Minibinder variants against the ScpB subunit of SMC-Scp

The target was ScpB from Chloroflexota, a subunit of the SMC-Scp complex that helps organize bacterial chromosomes. The site comprised a helical surface of mixed nonpolar and charged residues, together with neighboring loops, one of them rich in proline.

Target sequence, possibly a single domain: MTEPGHTRPPSTNELPWVMEALLFVAEEPQPLPALARAAGVSDAAARKALNQLAADYEARGLRVLEDSQRYQLGAAPEFAPYIENMLGTGPGQRLTRAALETLTIIAYKQPCTRAEIEAIRGVNSDRLVAILEQRGLIDNVGTGDGPGRPKLYRTTMRFLEHFGIKSPRELPPLPEPQEETPIEAEI

Starting minibinder, 63 residues: MNERALELLRYLWVFYKAFYKGGDPMKHKEEMFDALKKSFKVEISEEEFEEVFKKVKEEDAEE

Folding the sequences together gives this model.
């Protein structure tokens, strides 16, 4: 494809604003290479500008959300209660405890099948998975191996917004035993 | 020790720590016990739960 009508390269100072405009008009999360191509810059320059844009938004009503090197503007997590009021996701619309527990498992095991979720939970999970998918908190992202070609699930950008995190990398590690780190005094 | 309860409690712990705004897993101990018994259908005594809860608490403090 020939380059579109010549567009002057953005200056270093303009590049974060170009990224902001691109994310604002985008209807879906945008991969880094797509943003770089649109701005006519390298992936490295686009990433640096996106990092600057994210820093500029740290004390505002929007945030730069990132998942699997895809980027989107979204609502700042600390304002989720107001957004819930406006969009009808308040207390009467809250997920059950069991659904939230299941969502937590998915967040740490994704991509995962329903059978894998059920194996961890020890009980049938069909209804809860359906509820989470209906709410847009998980999504089918392909098929797994094995008989029946089971659906694979991952958490979504809506999951990030709902729980007030900017990236799956902000999930805390599961508690786990420390290997070979004695705490007792030496003898 | 009830290994299934231990694994499930680790997920419940992070839910109350990270996903529940201003959350503190220590304030939701009874809810975690209920979740193991009712949501996950784990057969677990109160004594066993205390052991598992203490274990997860120690694991979290080490990180």
């Amino acid at each position: 494809m020939t380059e579109p009508g010549h567009t002057r390269p953005p200056s270093t100072n303009e590049l974060p604003w170009v990224m902001e405009a691109l994310l604002f008009v985008a209807e879906e999360p945008q991969p880094l290479p797509a943003l770089a191509r649109a701005a006519g810059v390298s992936d490295a320059a686009a990433r640096k500008a996106l990092n600057q844009l994210a820093a500029d938004y740290e004390a505002r009503g929007l945030r730069v959300l990132e998942d699997s090197q895809r980027y989107q503007l979204g609502a700042a997590p600390e304002f989720a209660p107001y957004i819930e009021n406006m969009l009808g996701t308040g207390p009467g619309q809250r997920l059950t405890r069991a659904a939230l527990e299941t969502l937590t498992i998915i967040a740490y095991k994704q991509p995962c099948t329903r059978a894998e979720i059920e194996a961890i939970r020890g009980v049938n999970s069909d209804r809860l998975v359906a509820i989470l998918e209906q709410r847009g908190l998980i999504d089918n992202v392909g098929t797994g191996d094995g008989p029946g070609r089971p659906k694979l699930y991952r958490t979504t950008m809506r999951f990030l917004e709902h729980f007030g995190i900017k990236s799956p990398r902000e999930l805390p590690p599961l508690p786990e035993p420390q290997e070979e780190t004695p705490i007792e005094a030496e003898i | 020790m009830n290994e299934r309860a231990l694994e499930l409690l680790r997920y419940l712990w992070v839910f109350y720590k990270a996903f529940y705004k201003g959350g503190d897993p220590m304030k939701h101990k009874e809810e975690m016990f209920d979740a193991l018994k009712k949501s996950f259908k784990v057969e677990i005594s109160e004594e066993e739960f205390e052991e598992v809860f203490k274990k997860v608490k120690e694991e979290d403090a080490e990180e």

All structures and outcomes here were computed predictions, with no experimental check.

In the starting model, binder helix 1 lay across target L100, T104, I105, Y108 and I120 and reached the loop around target P172. Binder helix 2 met target R97, E101 and R121, while helix 3 followed the target loop from P175 to Q178. Each trial was built on and compared with the working design, the best sequence up to that point.

Model output for L12→Y indicated impaired binding. In binder helix 1, leucine had rested against target E101, whereas the tyrosine variant could not be placed reliably. The larger ring may have been hard to accommodate, but no dependable contacts showed why. Leucine stayed.

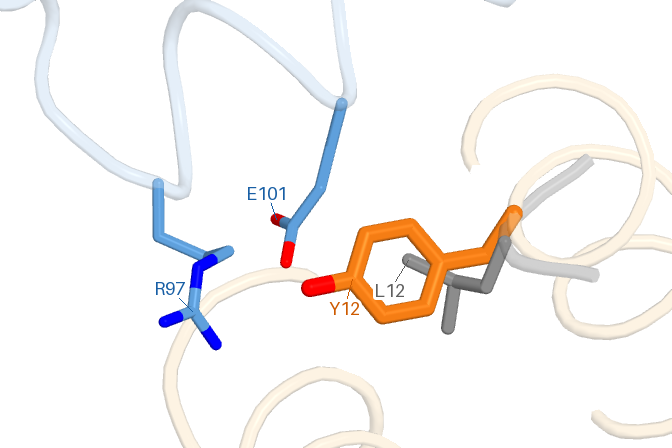
L12→Y overlaid on the earlier pose near target R97 and E101, with the old side chain gray, the new one orange and target residues blue. Each close-up shows one of several predicted models, with close polar atoms joined by dashes; the text follows the consensus of the predictions, so the two can differ.

With F15→Y in place, the binder was predicted to underperform the working design. This helix 1 phenylalanine had touched target L100 and T104, and the variant's placement was uncertain. Tyrosine adds only a hydroxyl, which may have been costly to bury against that largely nonpolar patch.

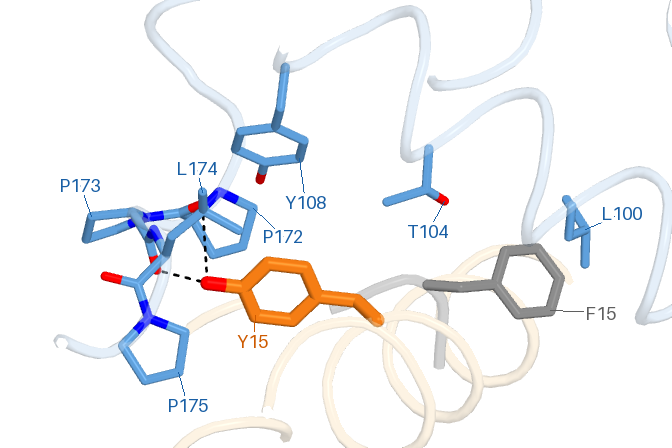
F15→Y with target L100, T104, Y108 and P172 through P175.

In complex with the target, A18→L/S39→N was modelled as a strongly affinity-enhancing change. On binder helix 1, alanine had reached only target P172, while leucine also reached F163 and L171, plausibly filling a hydrophobic space. On helix 2, asparagine kept serine's hydrogen bonds to target E101 and the R121 backbone and added contact with A98. Binder F15 and K17 gained contacts, while binder F19 lost some. Neither mutation could be credited alone, and both entered the working design.

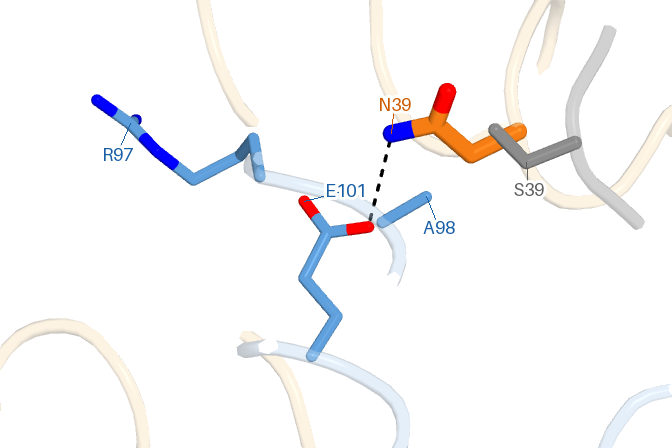
S39→N with target R97, A98 and E101.

The computed verdict on E63→Q was improved binding. The binder's terminal glutamate had no stable partner in the working design. Glutamine lay against target P173 and hydrogen-bonded to the L174 backbone. A neutral amide can donate a hydrogen bond and may also have eased repulsion from target E176. The mutation was carried forward.

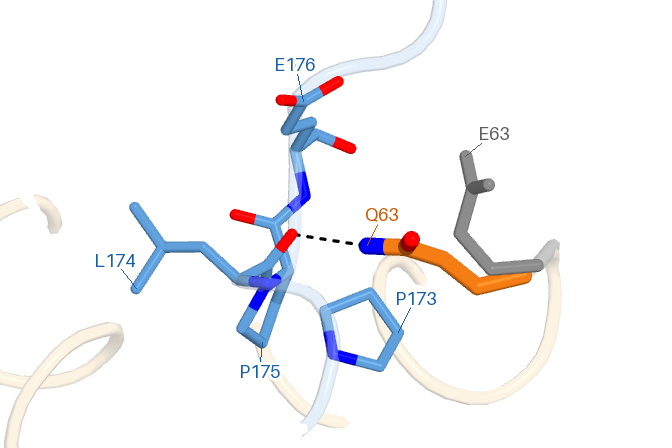
E63→Q with target P173, L174, P175 and E176.

Scoring L8→E/N39→S predicted much poorer binding. Binder L8, in helix 1, had covered target I120, and binder N39 had engaged target A98 and E101. No trustworthy complex emerged for the variant. A charge facing isoleucine was a plausible cause, although the return to serine could also have contributed. Neither mutation was kept.

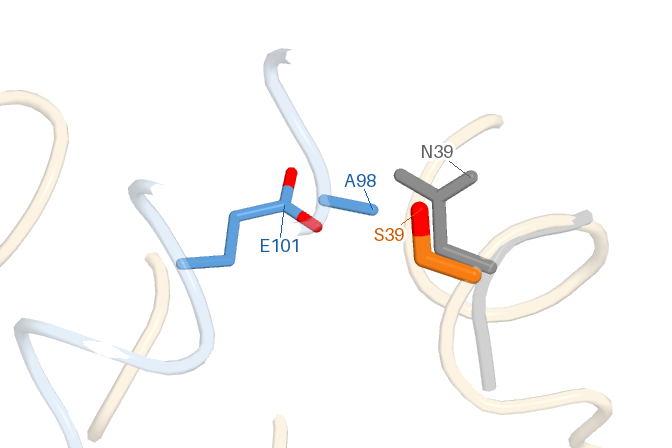
N39→S overlaid on the earlier pose, with target A98 and E101.

Model output for R10→H/F40→L pointed to severely impaired binding. Binder R10 had stretched from helix 1 along target L174, P175 and P177, and binder F40 had projected from helix 2 onto target E101, I105 and R121. The variant sat differently, with histidine just brushing target L100 and leucine grazing target F163, G164 and I165. The smaller side chains may together have removed support for the original arrangement.

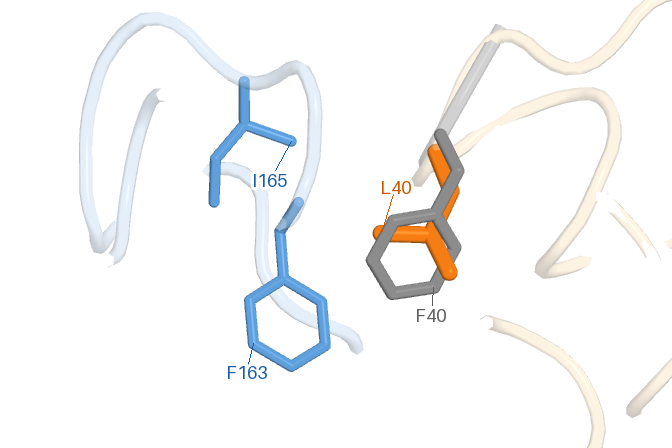
F40→L with target F163 and I165, the earlier binder laid onto the variant's pose.

With Y11→N/F19→L in place, the binder was expected to fall far short of the working design. In helix 1, binder Y11 had spanned target I105, Y108, K109, I120 and L174, while binder F19 had met target L100 and F163. The model found no convincing placement for the variant. A small polar asparagine probably could not replace tyrosine's broad surface, though the two mutations were not separated.

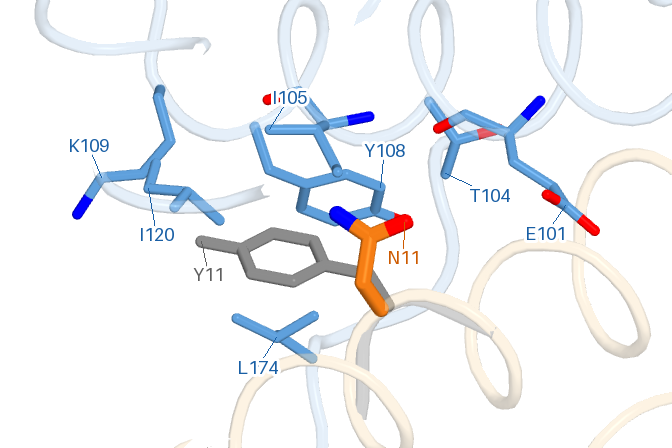
Y11→N overlaid on the earlier pose, with target residues including I105, Y108, K109, I120 and L174.

The predicted verdict on D60→L/E62→Y was greatly reduced binding. These acidic residues of binder helix 3 had lain beside target P175 and Q178, respectively. In the variant's altered pose, leucine contacted target R97, with a hydrogen bond from its own backbone, and tyrosine only skimmed that arginine. The added hydrophobic surface may have encouraged a different, poorer fit.

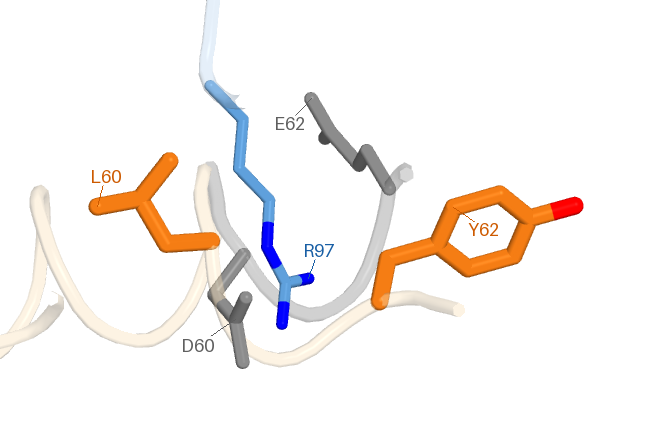
D60→L/E62→Y with target R97, the earlier binder laid onto the variant's pose.

Scoring F15→V suggested poorer binding in the model. Valine retained the ring's contacts with target L100, E101 and T104 but did not reach R97, and binder R10 lost touch with target L174. Given the earlier tyrosine result, this position appeared to favor a side chain both large and nonpolar. Phenylalanine was retained.

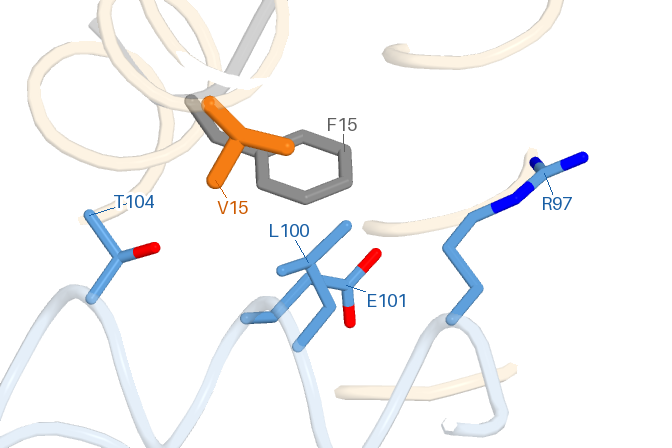
F15→V with target R97, L100, E101 and T104.

In the modelled complex, E62→A was roughly affinity-neutral. Glutamate, near the end of binder helix 3, had leaned on target Q178, which alanine scarcely reached. That peripheral contact therefore seemed to contribute little. The working design was left unchanged.

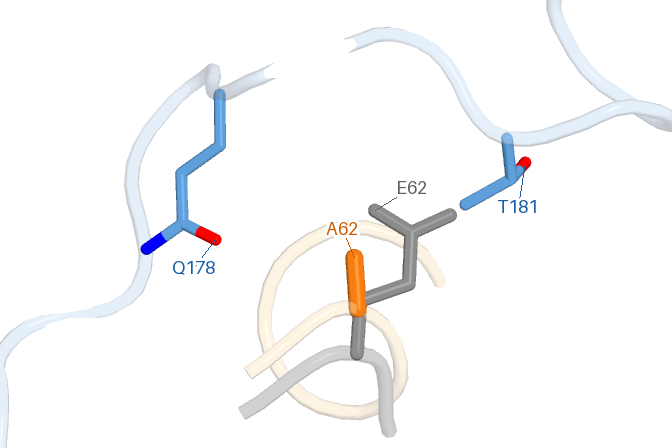
E62→A with target Q178 and T181.

For A35→L, the computed verdict was sharply reduced binding. Alanine in binder helix 2 had only lightly touched target E101, and the leucine variant had no well-defined bound position. A bulky hydrophobic group may have crowded the charged target pair R97 and E101 without offering either a polar partner.

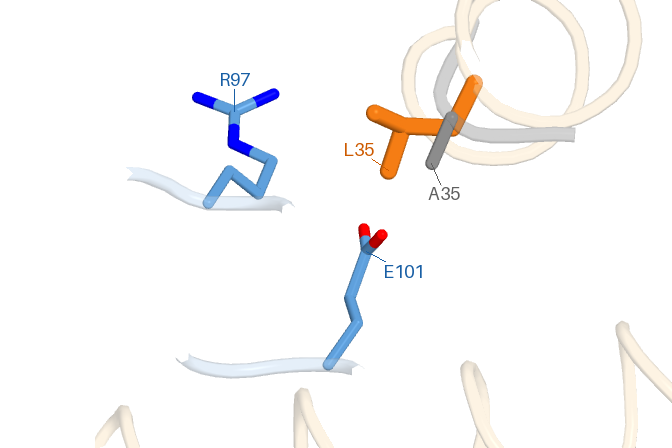
A35→L with target R97 and E101.

Model output for V14→A/K29→W showed heavily impaired binding. Binder V14, in helix 1, had nestled among target Y108, P172 and L174, whereas binder K29, in helix 2, had made no consistent target contact. The variant could not be positioned with confidence. Loss of valine's packing was the more direct explanation, but an effect of tryptophan could not be excluded.

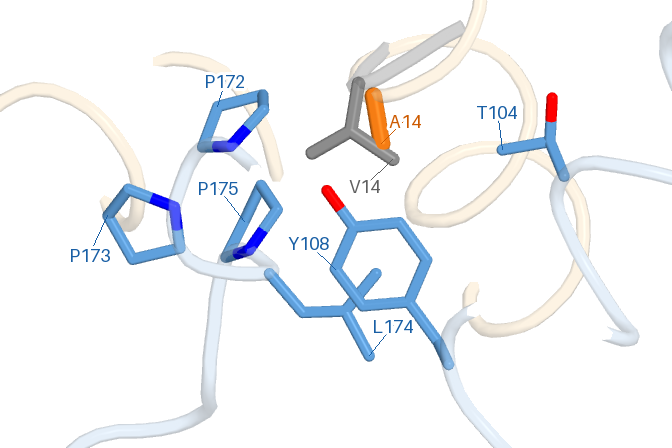
V14→A overlaid on the earlier pose, with target T104, Y108 and P172 through P175.

With L12→Y in place, now alongside binder L18, N39 and Q63, the variant was predicted to underperform the working design. Tyrosine kept leucine's contact with target E101 and added a hydrogen bond to it. However, binder N39 lost its own bond to target E101 and its contact with A98, and binder F40 came away from target I105. The new bond apparently did not repay the disturbance to its neighbors.

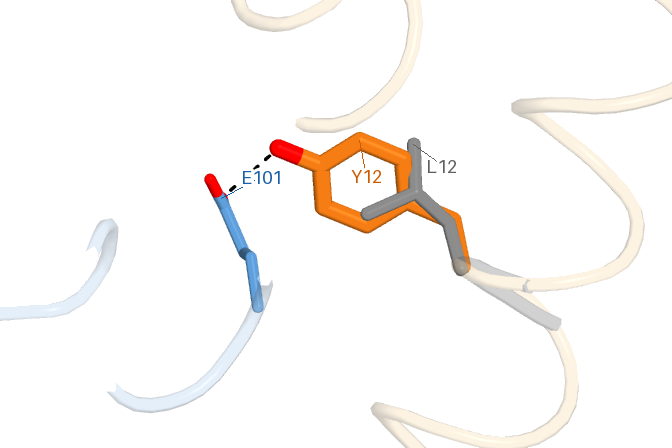
L12→Y with target E101.

Scoring A35→S predicted better binding. Where alanine had hardly reached target E101, serine hydrogen-bonded to both R97 and E101. Target R97 also gained contact with binder E31 and a salt bridge with binder D34, while losing a hydrogen bond to binder Y16. A small hydroxyl-bearing residue seemed to suit this charged spot in a way leucine had not. The mutation joined the working design.

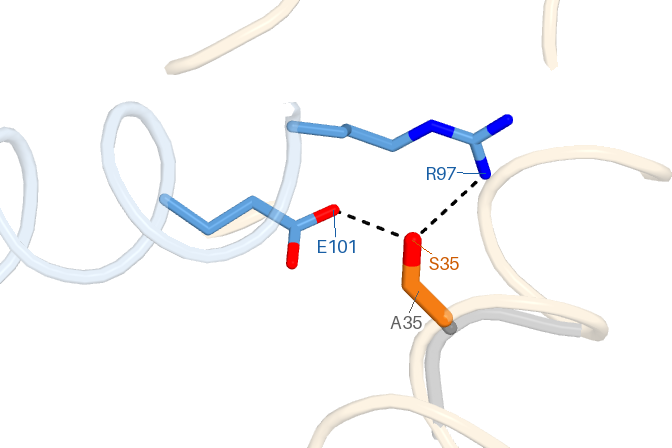
A35→S with target R97 and E101.

In complex with the target, F15→Y/E62→A was modelled as strongly affinity-reducing. The pose changed, and the binder's ring left target R97, L100, E101 and T104 for Y108, P172 and P173, hydrogen-bonding to the P173 backbone. Binder position 62 lost its contact with target Q178. Tyrosine was the likelier cause, since on earlier designs F15→Y alone had been unfavorable and E62→A alone about neutral. Neither was kept.

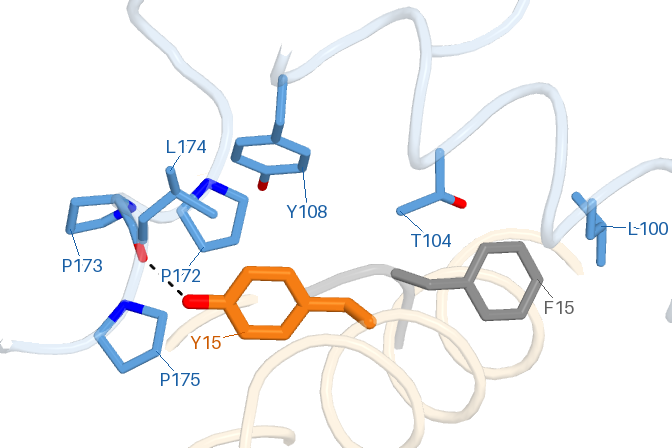
F15→Y with target L100, T104, Y108 and the loop from P172 to P175.

The best design overall carried A18→L/A35→S/S39→N/E63→Q. It was predicted to bind far better than the start, with a confidently modelled interface.

Final sequence: MNERALELLRYLWVFYKLFYKGGDPMKHKEEMFDSLKKNFKVEISEEEFEEVFKKVKEEDAEQ

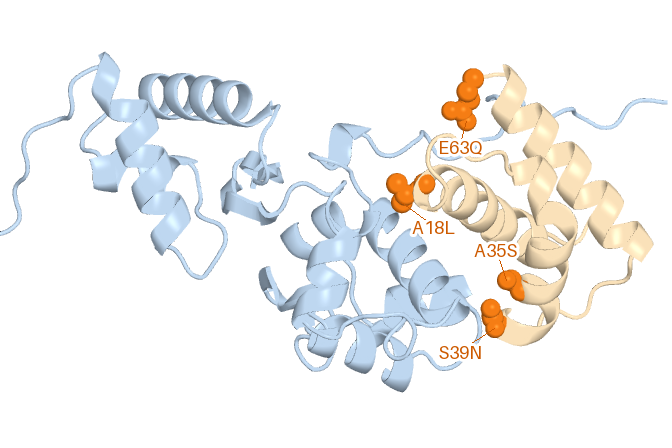
The final complex, with the target pale blue, the binder pale orange and side chains that differ from the start as orange spheres.

Against this target, the predictions favored a hydrophobic face on binder helix 1: L8 against target I120, a broad Y11 over target I105 and Y108, V14 beside target P172 and L174, and F15 over target L100 and T104. Binder L18 extended that face to target F163 and L171, and binder F40 supported it from helix 2. Among these, only position 15 was varied alone, so the other preferences were less certain.

Around target R97 and E101, the models favored compact polar partners, namely binder S35 and possibly N39, with D34 supplying an opposite charge. At the binder's terminus they preferred a neutral amide able to bond to the target loop's backbone, while position 62 tolerated alanine. They argued against tyrosine at binder position 12, tyrosine or valine at 15, leucine at 35 and the leucine and tyrosine pair at 60 and 62, as well as combinations that shrank the hydrophobic face or placed a charge in it.